The target is a transcriptional regulator-like protein from Bacillota.

Target sequence: MIYGHTVNRTARKFSKYLNELLDPLGLFSSQWGVILCLHDRGPCSQTELCEYLSVEAPTMTRTLARLEKIGYVERRRAKDRRAYHVSLTPHAMEMLGVWTQASEMTESIALKGIDDKDLEVFNKVLDQMNRNLDRQFAKVPKET

Starting minibinder sequence: MRRFVRLLLIAAELFLPEDEARVASRKTLEIARRGGGAAADGIEEYGEEVFSYIRENVPMPESKLRMLDLYGERLRQYIEEYREENA

Modelled complex:
């Protein structure tokens, strides 16, 4: 068993099904990830969003531009630094319940028949794998 | 498969109890077999029946009811798009 392949395939299945439920609601699963992050953490810089979501900057730029165009995010200037923070609009806040419902239904379908104790172990295993990989990235020298 | 057929199949699975969802899905597929404009007309009519039934008979929280309403609006939009492309 190659665990990296299994994890990636499962992630794609989650995204595919969530997209089916979100499409009639005018959203994609990648956009939902950004909205969730902003809801949970409050206003964030683009750099912070890239770090939290493990997304490349060009991809984040396109996602934020589209979310801004459809009225779900807005940019605000930090008062004295001209830095931009991204925040949810009132329109996005009104839609959160509907998108959350779709996300919860996806979770319910995917987790059907799985015991809570198995999910606790699953979370611990994933956390450890993430920590192991993060440590390896921290060891990579930047200088040639 | 047509987007309006797929949307109604998904809505049936999400919003109806299991036994009623199976009945609705079977009828949806039967209507879809008519093809073309006959399928679009049939899904428009049956879809309205299904969404009305769910709203009247299936208790749900407000967020799920809003989701149902948006699905209904999108079904009508998909049928309009089909008709425009095939006029």
């Amino acid at each position: 068993m190659i665990y990296g392949h299994t994890v990636n395939r499962t992630a794609r299945k989650f995204s595919k099904y969530l997209n089916e439920l979100l499409d009639p609601l005018g959203l994609f699963s990648s956009q939902w990830g950004v909205i969730l992050c902003l809801h949970d953490r409050g206003p964030c810089s683009q750099t912070e969003l890239c770090e939290y979501l493990s997304v490349e900057a060009p991809t984040m730029t396109r996602t934020l531009a589209r979310l801004e165009k459809i009225g779900y995010v807005e940019r605000r200037r930090a008062k004295d630094r001209r830095a931009y923070h991204v925040s949810l609009t009132p329109h996005a806040m009104e839609m959160l319940g509907v998108w959350t419902q779709a996300s919860e239904m996806t979770e319910s379908i995917a987790l059907k028949g799985i015991d809570d104790k198995d999910l606790e172990v699953f979370n611990k295993v994933l956390d450890q794998m993430n920590r192991n990989l993060d440590r390896q990235f921290a060891k990579v020298p930047k200088e040639t | 498969m047509r987007r309006f057929v797929r949307l109604l199949l998904i809505a049936a699975e999400l919003f109806l109890p299991e036994d009623e969802a199976r009945v609705a899905s079977r009828k949806t597929l039967e209507i879809a077999r008519r093809g073309g404009g006959a399928a679009a007309d049939g899904i428009e009519e049956y879809g309205e029946e299904v969404f009305s039934y769910i709203r009247e008979n299936v208790p749900m929280p407000e967020s799920k009811l809003r989701m149902l309403d948006l699905y209904g609006e999108r079904l009508r939009q998909y049928i309009e798009e089909y008709r425009e492309e095939n006029a």

Every structure and binding outcome here comes from computation rather than experiment.

## Position 70

If the starting binder, our first parent, acquires leucine 70 to aspartate, which way does binding move? Downward, by prediction. Leu70, on binder helix 4, rests against the target's Leu25 and Val98. The mutant cannot be placed reliably, but a charge probably suits those greasy neighbours poorly.

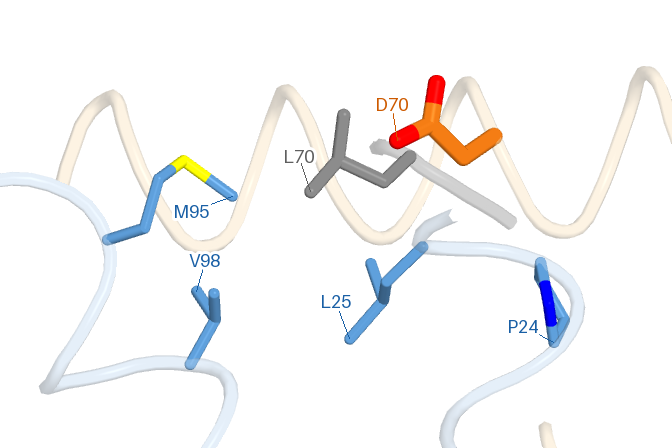
Leucine 70 to aspartate, with the old side chain gray, the new one orange, and target Pro24, Leu25, Met95 and Val98 blue. Throughout, dashed lines are the polar contacts of just the one model drawn; the text goes by what most predictions agree on, which may be fewer bonds.

## Positions 6 and 71

Would arginine 6 to lysine, together with tyrosine 71 to leucine, make binding worse or better? Worse, in the model. The parent's Arg6 forms a salt bridge with target Glu20, while its Tyr71 hydrogen-bonds to the backbone of target Leu21 and lies against Pro24 and Leu25. The mutant's pose is uncertain, and neither mutation can be blamed alone.

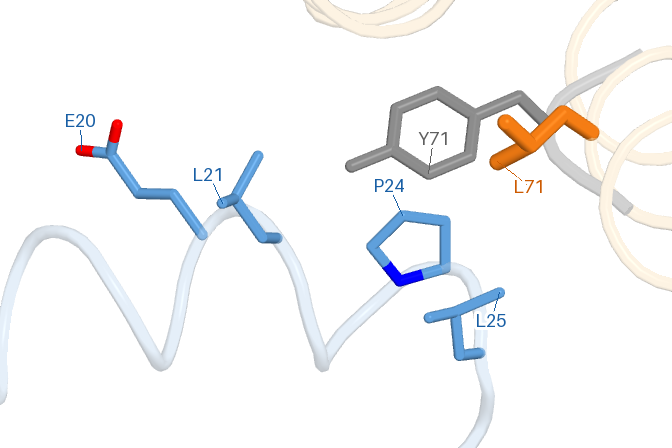
Tyrosine 71 to leucine, with target Glu20, Leu21, Pro24 and Leu25.

## Position 71

Does tyrosine 71 to phenylalanine hurt? No, predicted binding is essentially unchanged, and the parent stays. Phenylalanine keeps the ring but lacks the hydroxyl that bonds to target Leu21. The ring may therefore matter more than the bond, though there is no dependable pose to confirm it.

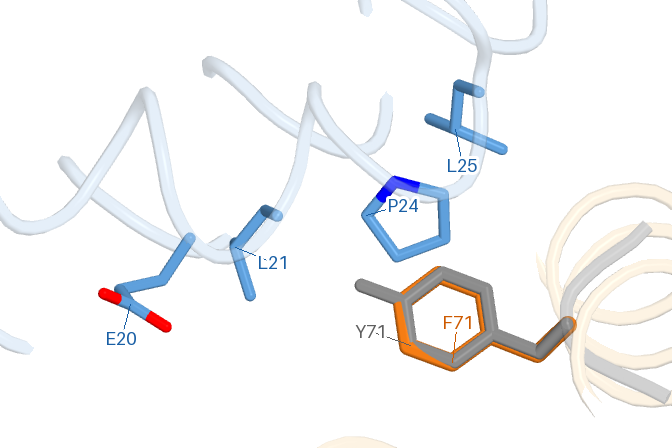
Tyrosine 71 to phenylalanine, with target Glu20, Leu21, Pro24 and Leu25.

## Position 66

Suppose the parent acquires arginine 66 to threonine: where does binding go? Probably nowhere; the prediction stays flat. Threonine gives up arginine's hydrogen bond to the backbone of target Glu94 but still touches Val98, so that bond seems dispensable here. Arg66 stays.

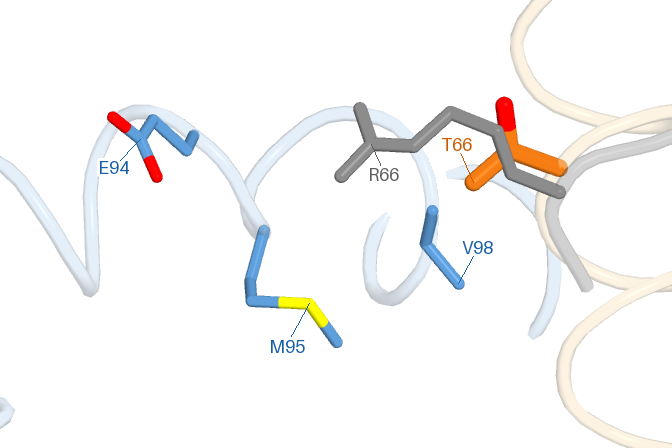
Arginine 66 to threonine, with target Glu94, Met95 and Val98.

## Position 78

Would tyrosine 78 to tryptophan make this a worse binder or a better one? Far better, by prediction, and the mutant becomes the parent. Tyr78, on helix 4, hydrogen-bonds to target Asp23, whereas tryptophan lies against both Asp23 and Pro24. Binder Ser63 meanwhile loses touch with target Gly97. A broad ring against proline plausibly offers more than the hydrogen bond it replaces.

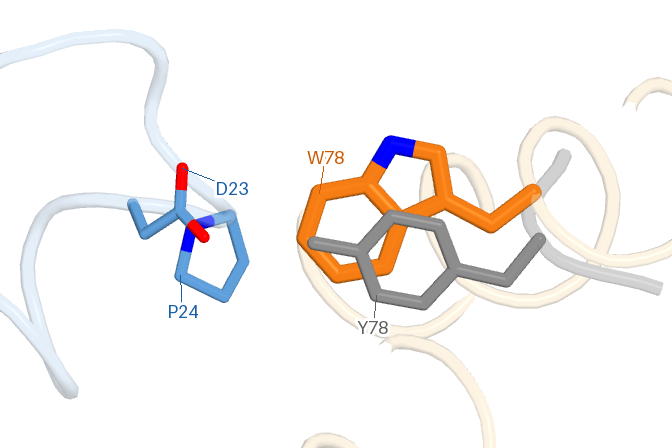
Tyrosine 78 to tryptophan, with target Asp23 and Pro24.

## Positions 63 and 65

Does serine 63 to asparagine, paired with leucine 65 to arginine, hurt? No, it helps predicted binding, and both are carried forward. Position 63 trades a hydrogen bond to target Gln101 for contact with Gly97, and binder Met67 now reaches target Leu21. Neither residue at 65 steadily touches the target, but the credit still belongs to the pair.

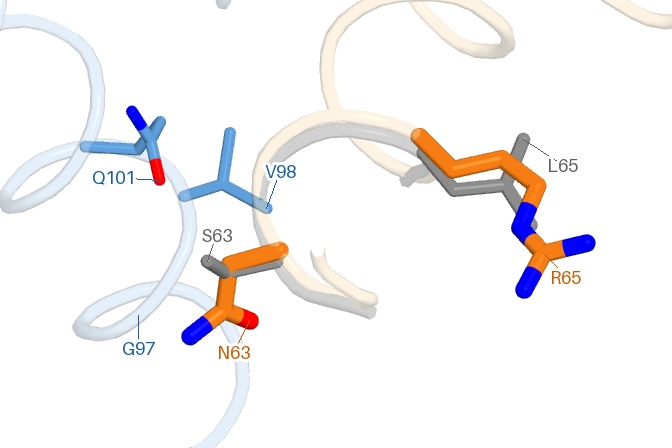
Serine 63 to asparagine and leucine 65 to arginine, with target Gly97, Val98 and Gln101.

## Position 71

If this parent takes on tyrosine 71 to valine, which way does binding move? Sharply downward, in the model. No trustworthy pose emerges, but short, branched valine presumably cannot cover target Pro24 and Leu25 as the ring does, and its side chain cannot hydrogen-bond to Leu21.

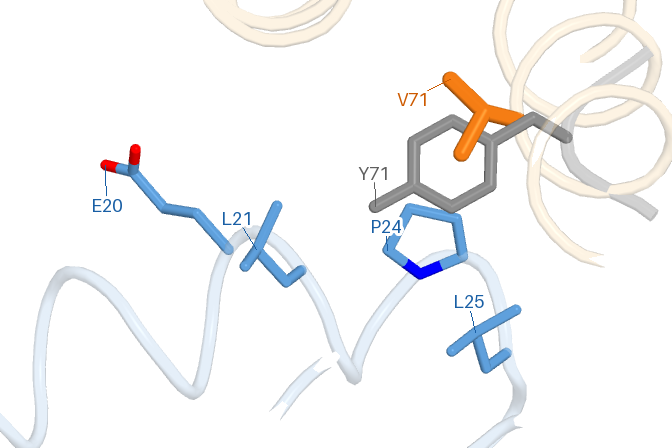
Tyrosine 71 to valine, with target Glu20, Leu21, Pro24 and Leu25.

## Position 67

Would methionine 67 to glutamine be worse for binding or better? Worse, as computed. Met67 extends from helix 4 among the target's Leu21, Leu25, Val98, Ala102 and Met105; glutamine keeps only Val98 and Met105. The side chains are similar in length, so the polar amide is the likely trouble in this hydrophobic patch.

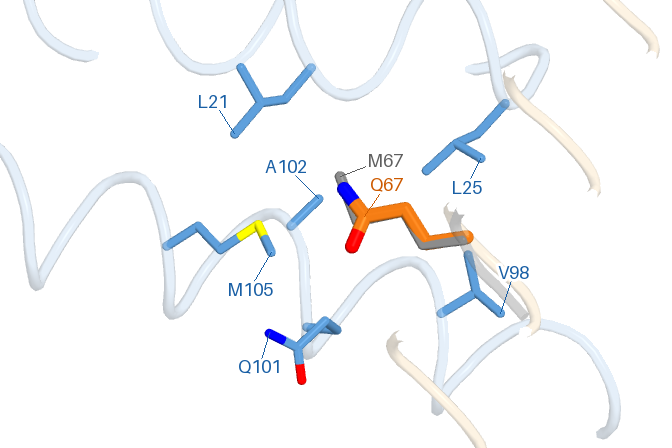
Methionine 67 to glutamine, with target Leu21, Leu25, Val98, Gln101, Ala102 and Met105.

## Positions 63 and 78

Does asparagine 63 to serine, with tryptophan 78 to tyrosine, hurt? Yes, predicted binding falls a long way. Ser63 regains its hydrogen bond to target Gln101, Tyr78 its bond to target Asp23, and binder Arg74 bonds to that aspartate's backbone. These replace the parent's packing against target Gly97, Asp23 and Pro24, suggesting that close fit outweighs hydrogen bonding here.

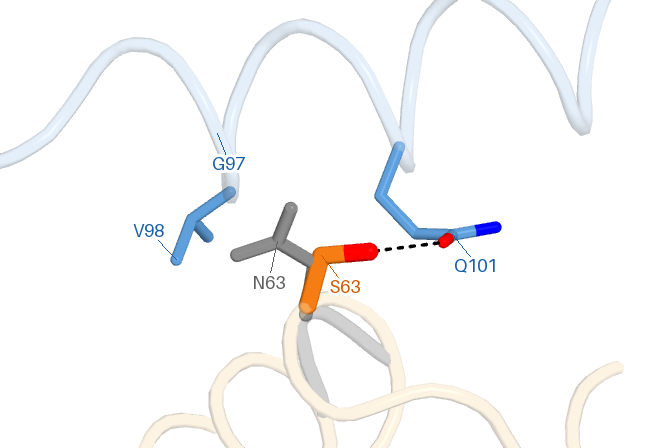
Asparagine 63 to serine, with target Gly97, Val98 and Gln101.

## Position 10

Where does binding go if the parent acquires isoleucine 10 to leucine? Upward, by prediction, making this mutant the parent. Ile10, on helix 1, touches target Glu20; leucine keeps that contact and adds Leu21. Moving the branch farther from the backbone apparently lets an equally sized side chain reach the target's hydrophobic surface.

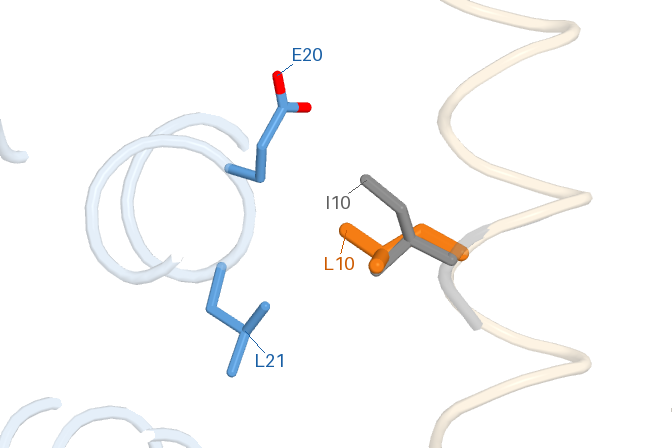
Isoleucine 10 to leucine, with target Glu20 and Leu21.

## Position 71

Would tyrosine 71 to leucine, on its own, make binding worse or better? Much worse, in the model. Leucine still meets target Pro24 and Leu25 but loses the bond to Leu21. Elsewhere, binder Leu70 gains target Met95, and binder Arg3 loses a salt bridge with target Asp23. Since phenylalanine is tolerated in the starting design, the missing ring may matter more than the missing bond.

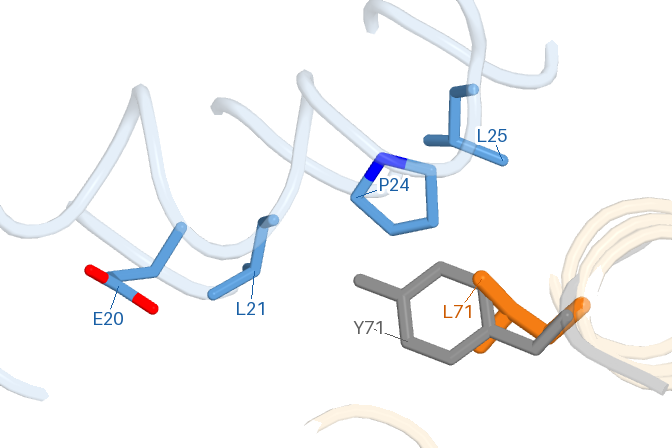
Tyrosine 71 to leucine, with target Glu20, Leu21, Pro24 and Leu25.

## Position 7

Does leucine 7 to phenylalanine hurt? Yes, the predicted loss is large. Both side chains reach from helix 1 to target Pro24, so the contacts do not explain the result. The ring may simply be too bulky there.

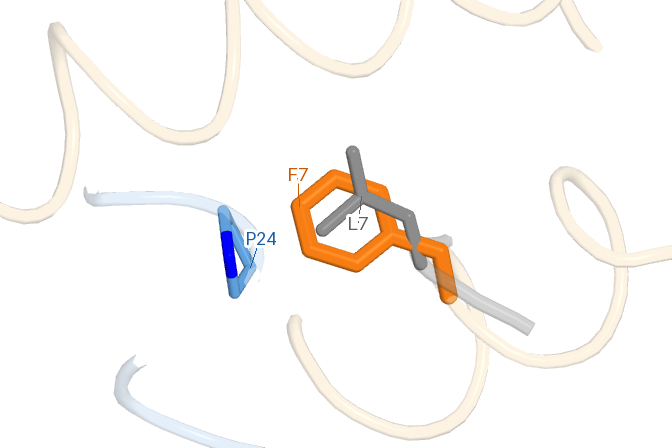
Leucine 7 to phenylalanine, with target Pro24.

## Positions 63 and 66

With asparagine 63 to tyrosine and arginine 66 to histidine, which way does binding move? Steeply downward, as computed. Tyr63 still touches target Gly97, and His66 keeps target Val98 but loses the backbone bond to Glu94; binder Leu70 picks up target Met95. Threonine sheds that same bond harmlessly in the starting design, which casts suspicion on the bulky tyrosine without isolating it.

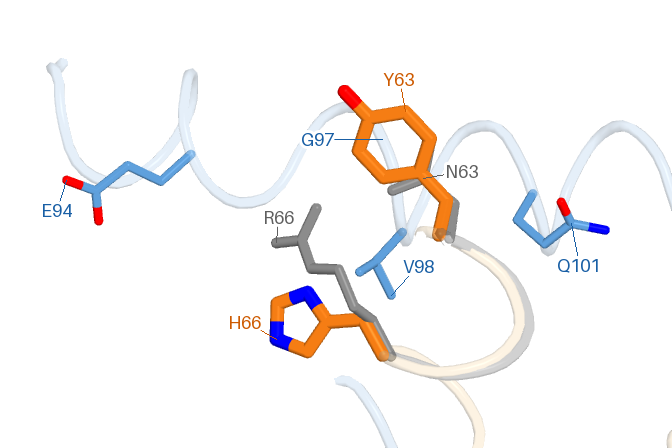
Asparagine 63 to tyrosine and arginine 66 to histidine, with target Glu94, Gly97, Val98 and Gln101.

## Positions 63 and 74

Would asparagine 63 to tyrosine with arginine 74 to leucine be worse or better? Far worse for predicted binding. The parent's Asn63 touches target Gly97 and its Arg74 touches target Pro24, but the mutant's placement is unreliable. Tyr63 is shared with the previous mutant, strengthening the suspicion, though Leu74 could also be responsible.

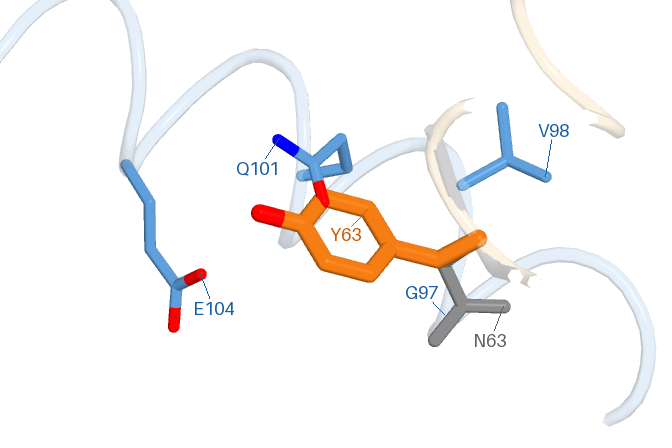
Asparagine 63 to tyrosine, overlaid on the parent's pose, with target Gly97, Val98, Gln101 and Glu104.

## Position 14

Does leucine 14 to tyrosine hurt? Yes, modelled binding suffers badly. Tyrosine, on helix 1, keeps leucine's contacts with target Leu21 and Met105 and even adds Ile109, but binder Leu10 loses target Leu21. The larger, more polar side chain may gain its reach by disturbing its neighbour's fit.

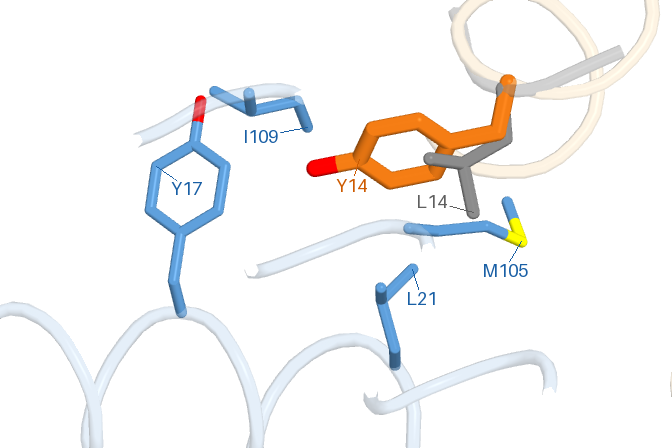
Leucine 14 to tyrosine, with target Tyr17, Leu21, Met105 and Ile109.

## Position 71

If the parent acquires tyrosine 71 to arginine, where does binding head? Far downward, by prediction. Arginine preserves the bond to the target's Leu21 backbone and the contact with Pro24, but loses Leu25. The bond alone seems insufficient; taken together, the mutants at 71 point to a need for an aromatic ring.

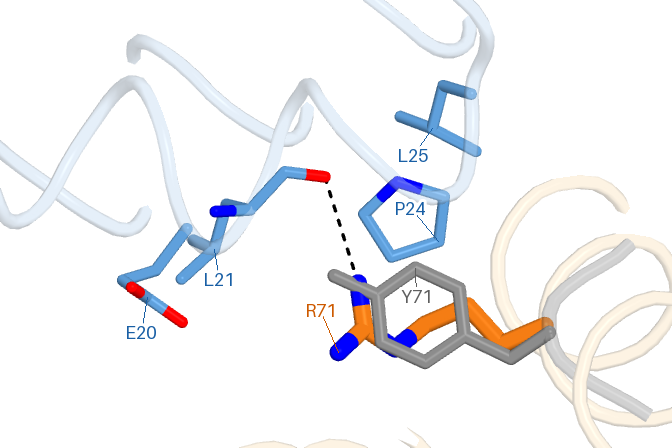
Tyrosine 71 to arginine, with target Glu20, Leu21, Pro24 and Leu25.

## Position 74

Would arginine 74 to lysine make binding worse or better? Neither, in the model, so Arg74 stays. Both lean from helix 4 onto target Pro24, and either long, positively charged side chain appears to serve.

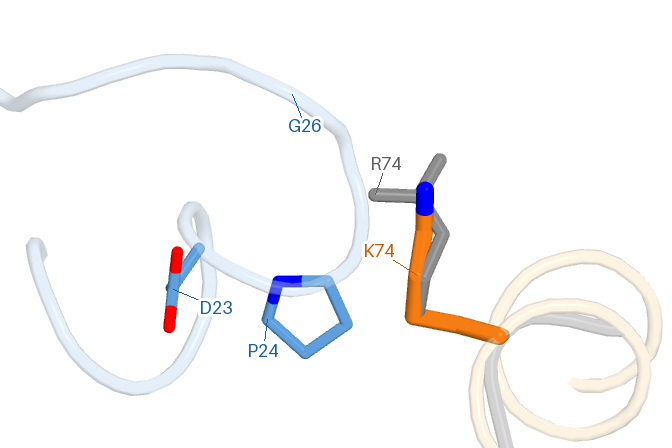
Arginine 74 to lysine, with target Asp23, Pro24 and Gly26.

## Position 70

Does leucine 70 to phenylalanine hurt? No, expected binding is about the same, and Leu70 stays. The ring keeps target Leu25 and Val98 and adds Met95 without evident benefit. Set beside the aspartate mutant, this suggests that hydrophobic character matters more here than exact size.

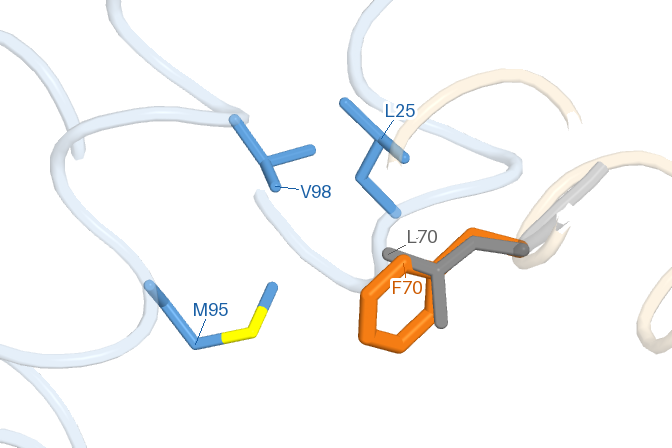
Leucine 70 to phenylalanine, with target Leu25, Met95 and Val98.

## What the target wants

Which design comes out best? The one carrying isoleucine 10 to leucine, serine 63 to asparagine, leucine 65 to arginine and tyrosine 78 to tryptophan. It is predicted to bind far better than the start, with a confidently modelled interface.

Final sequence: MRRFVRLLLLAAELFLPEDEARVASRKTLEIARRGGGAAADGIEEYGEEVFSYIRENVPMPENKRRMLDLYGERLRQWIEEYREENA

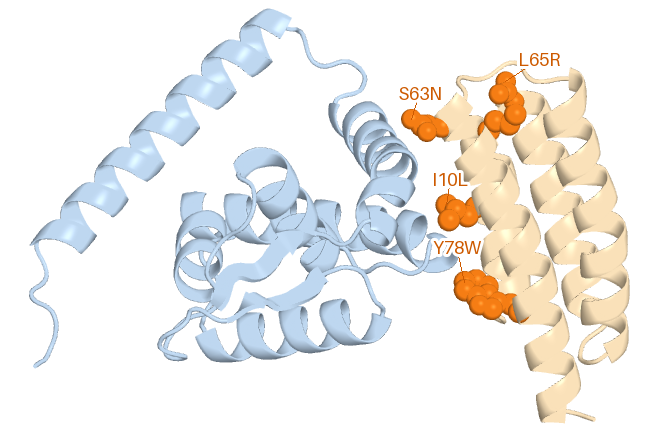
The whole final complex, with the target pale blue, the binder pale orange and side chains that differ from the start as orange spheres.

The predictions favor close, largely hydrophobic packing from binder helices 1 and 4 onto the target's Leu21, Pro24, Leu25, Val98 and Met105. On helix 4, that means methionine at 67, leucine or phenylalanine at 70, an aromatic ring at 71, where tyrosine is best supported, and tryptophan at 78 against target Asp23 and Pro24. On helix 1, they favor leucines at 7, 10 and 14. Binder Asn63 and Arg65 are favored as a pair, while threonine at 66 and lysine at 74 are tolerated.

And what should a binder avoid? The predictions disfavor polar replacements such as glutamine at 67 or aspartate at 70, nonaromatic residues at 71, and bulky rings at 7, 14 and possibly 63. An extra contact or hydrogen bond does not by itself improve predicted binding; the side chain's shape and chemistry must suit its place.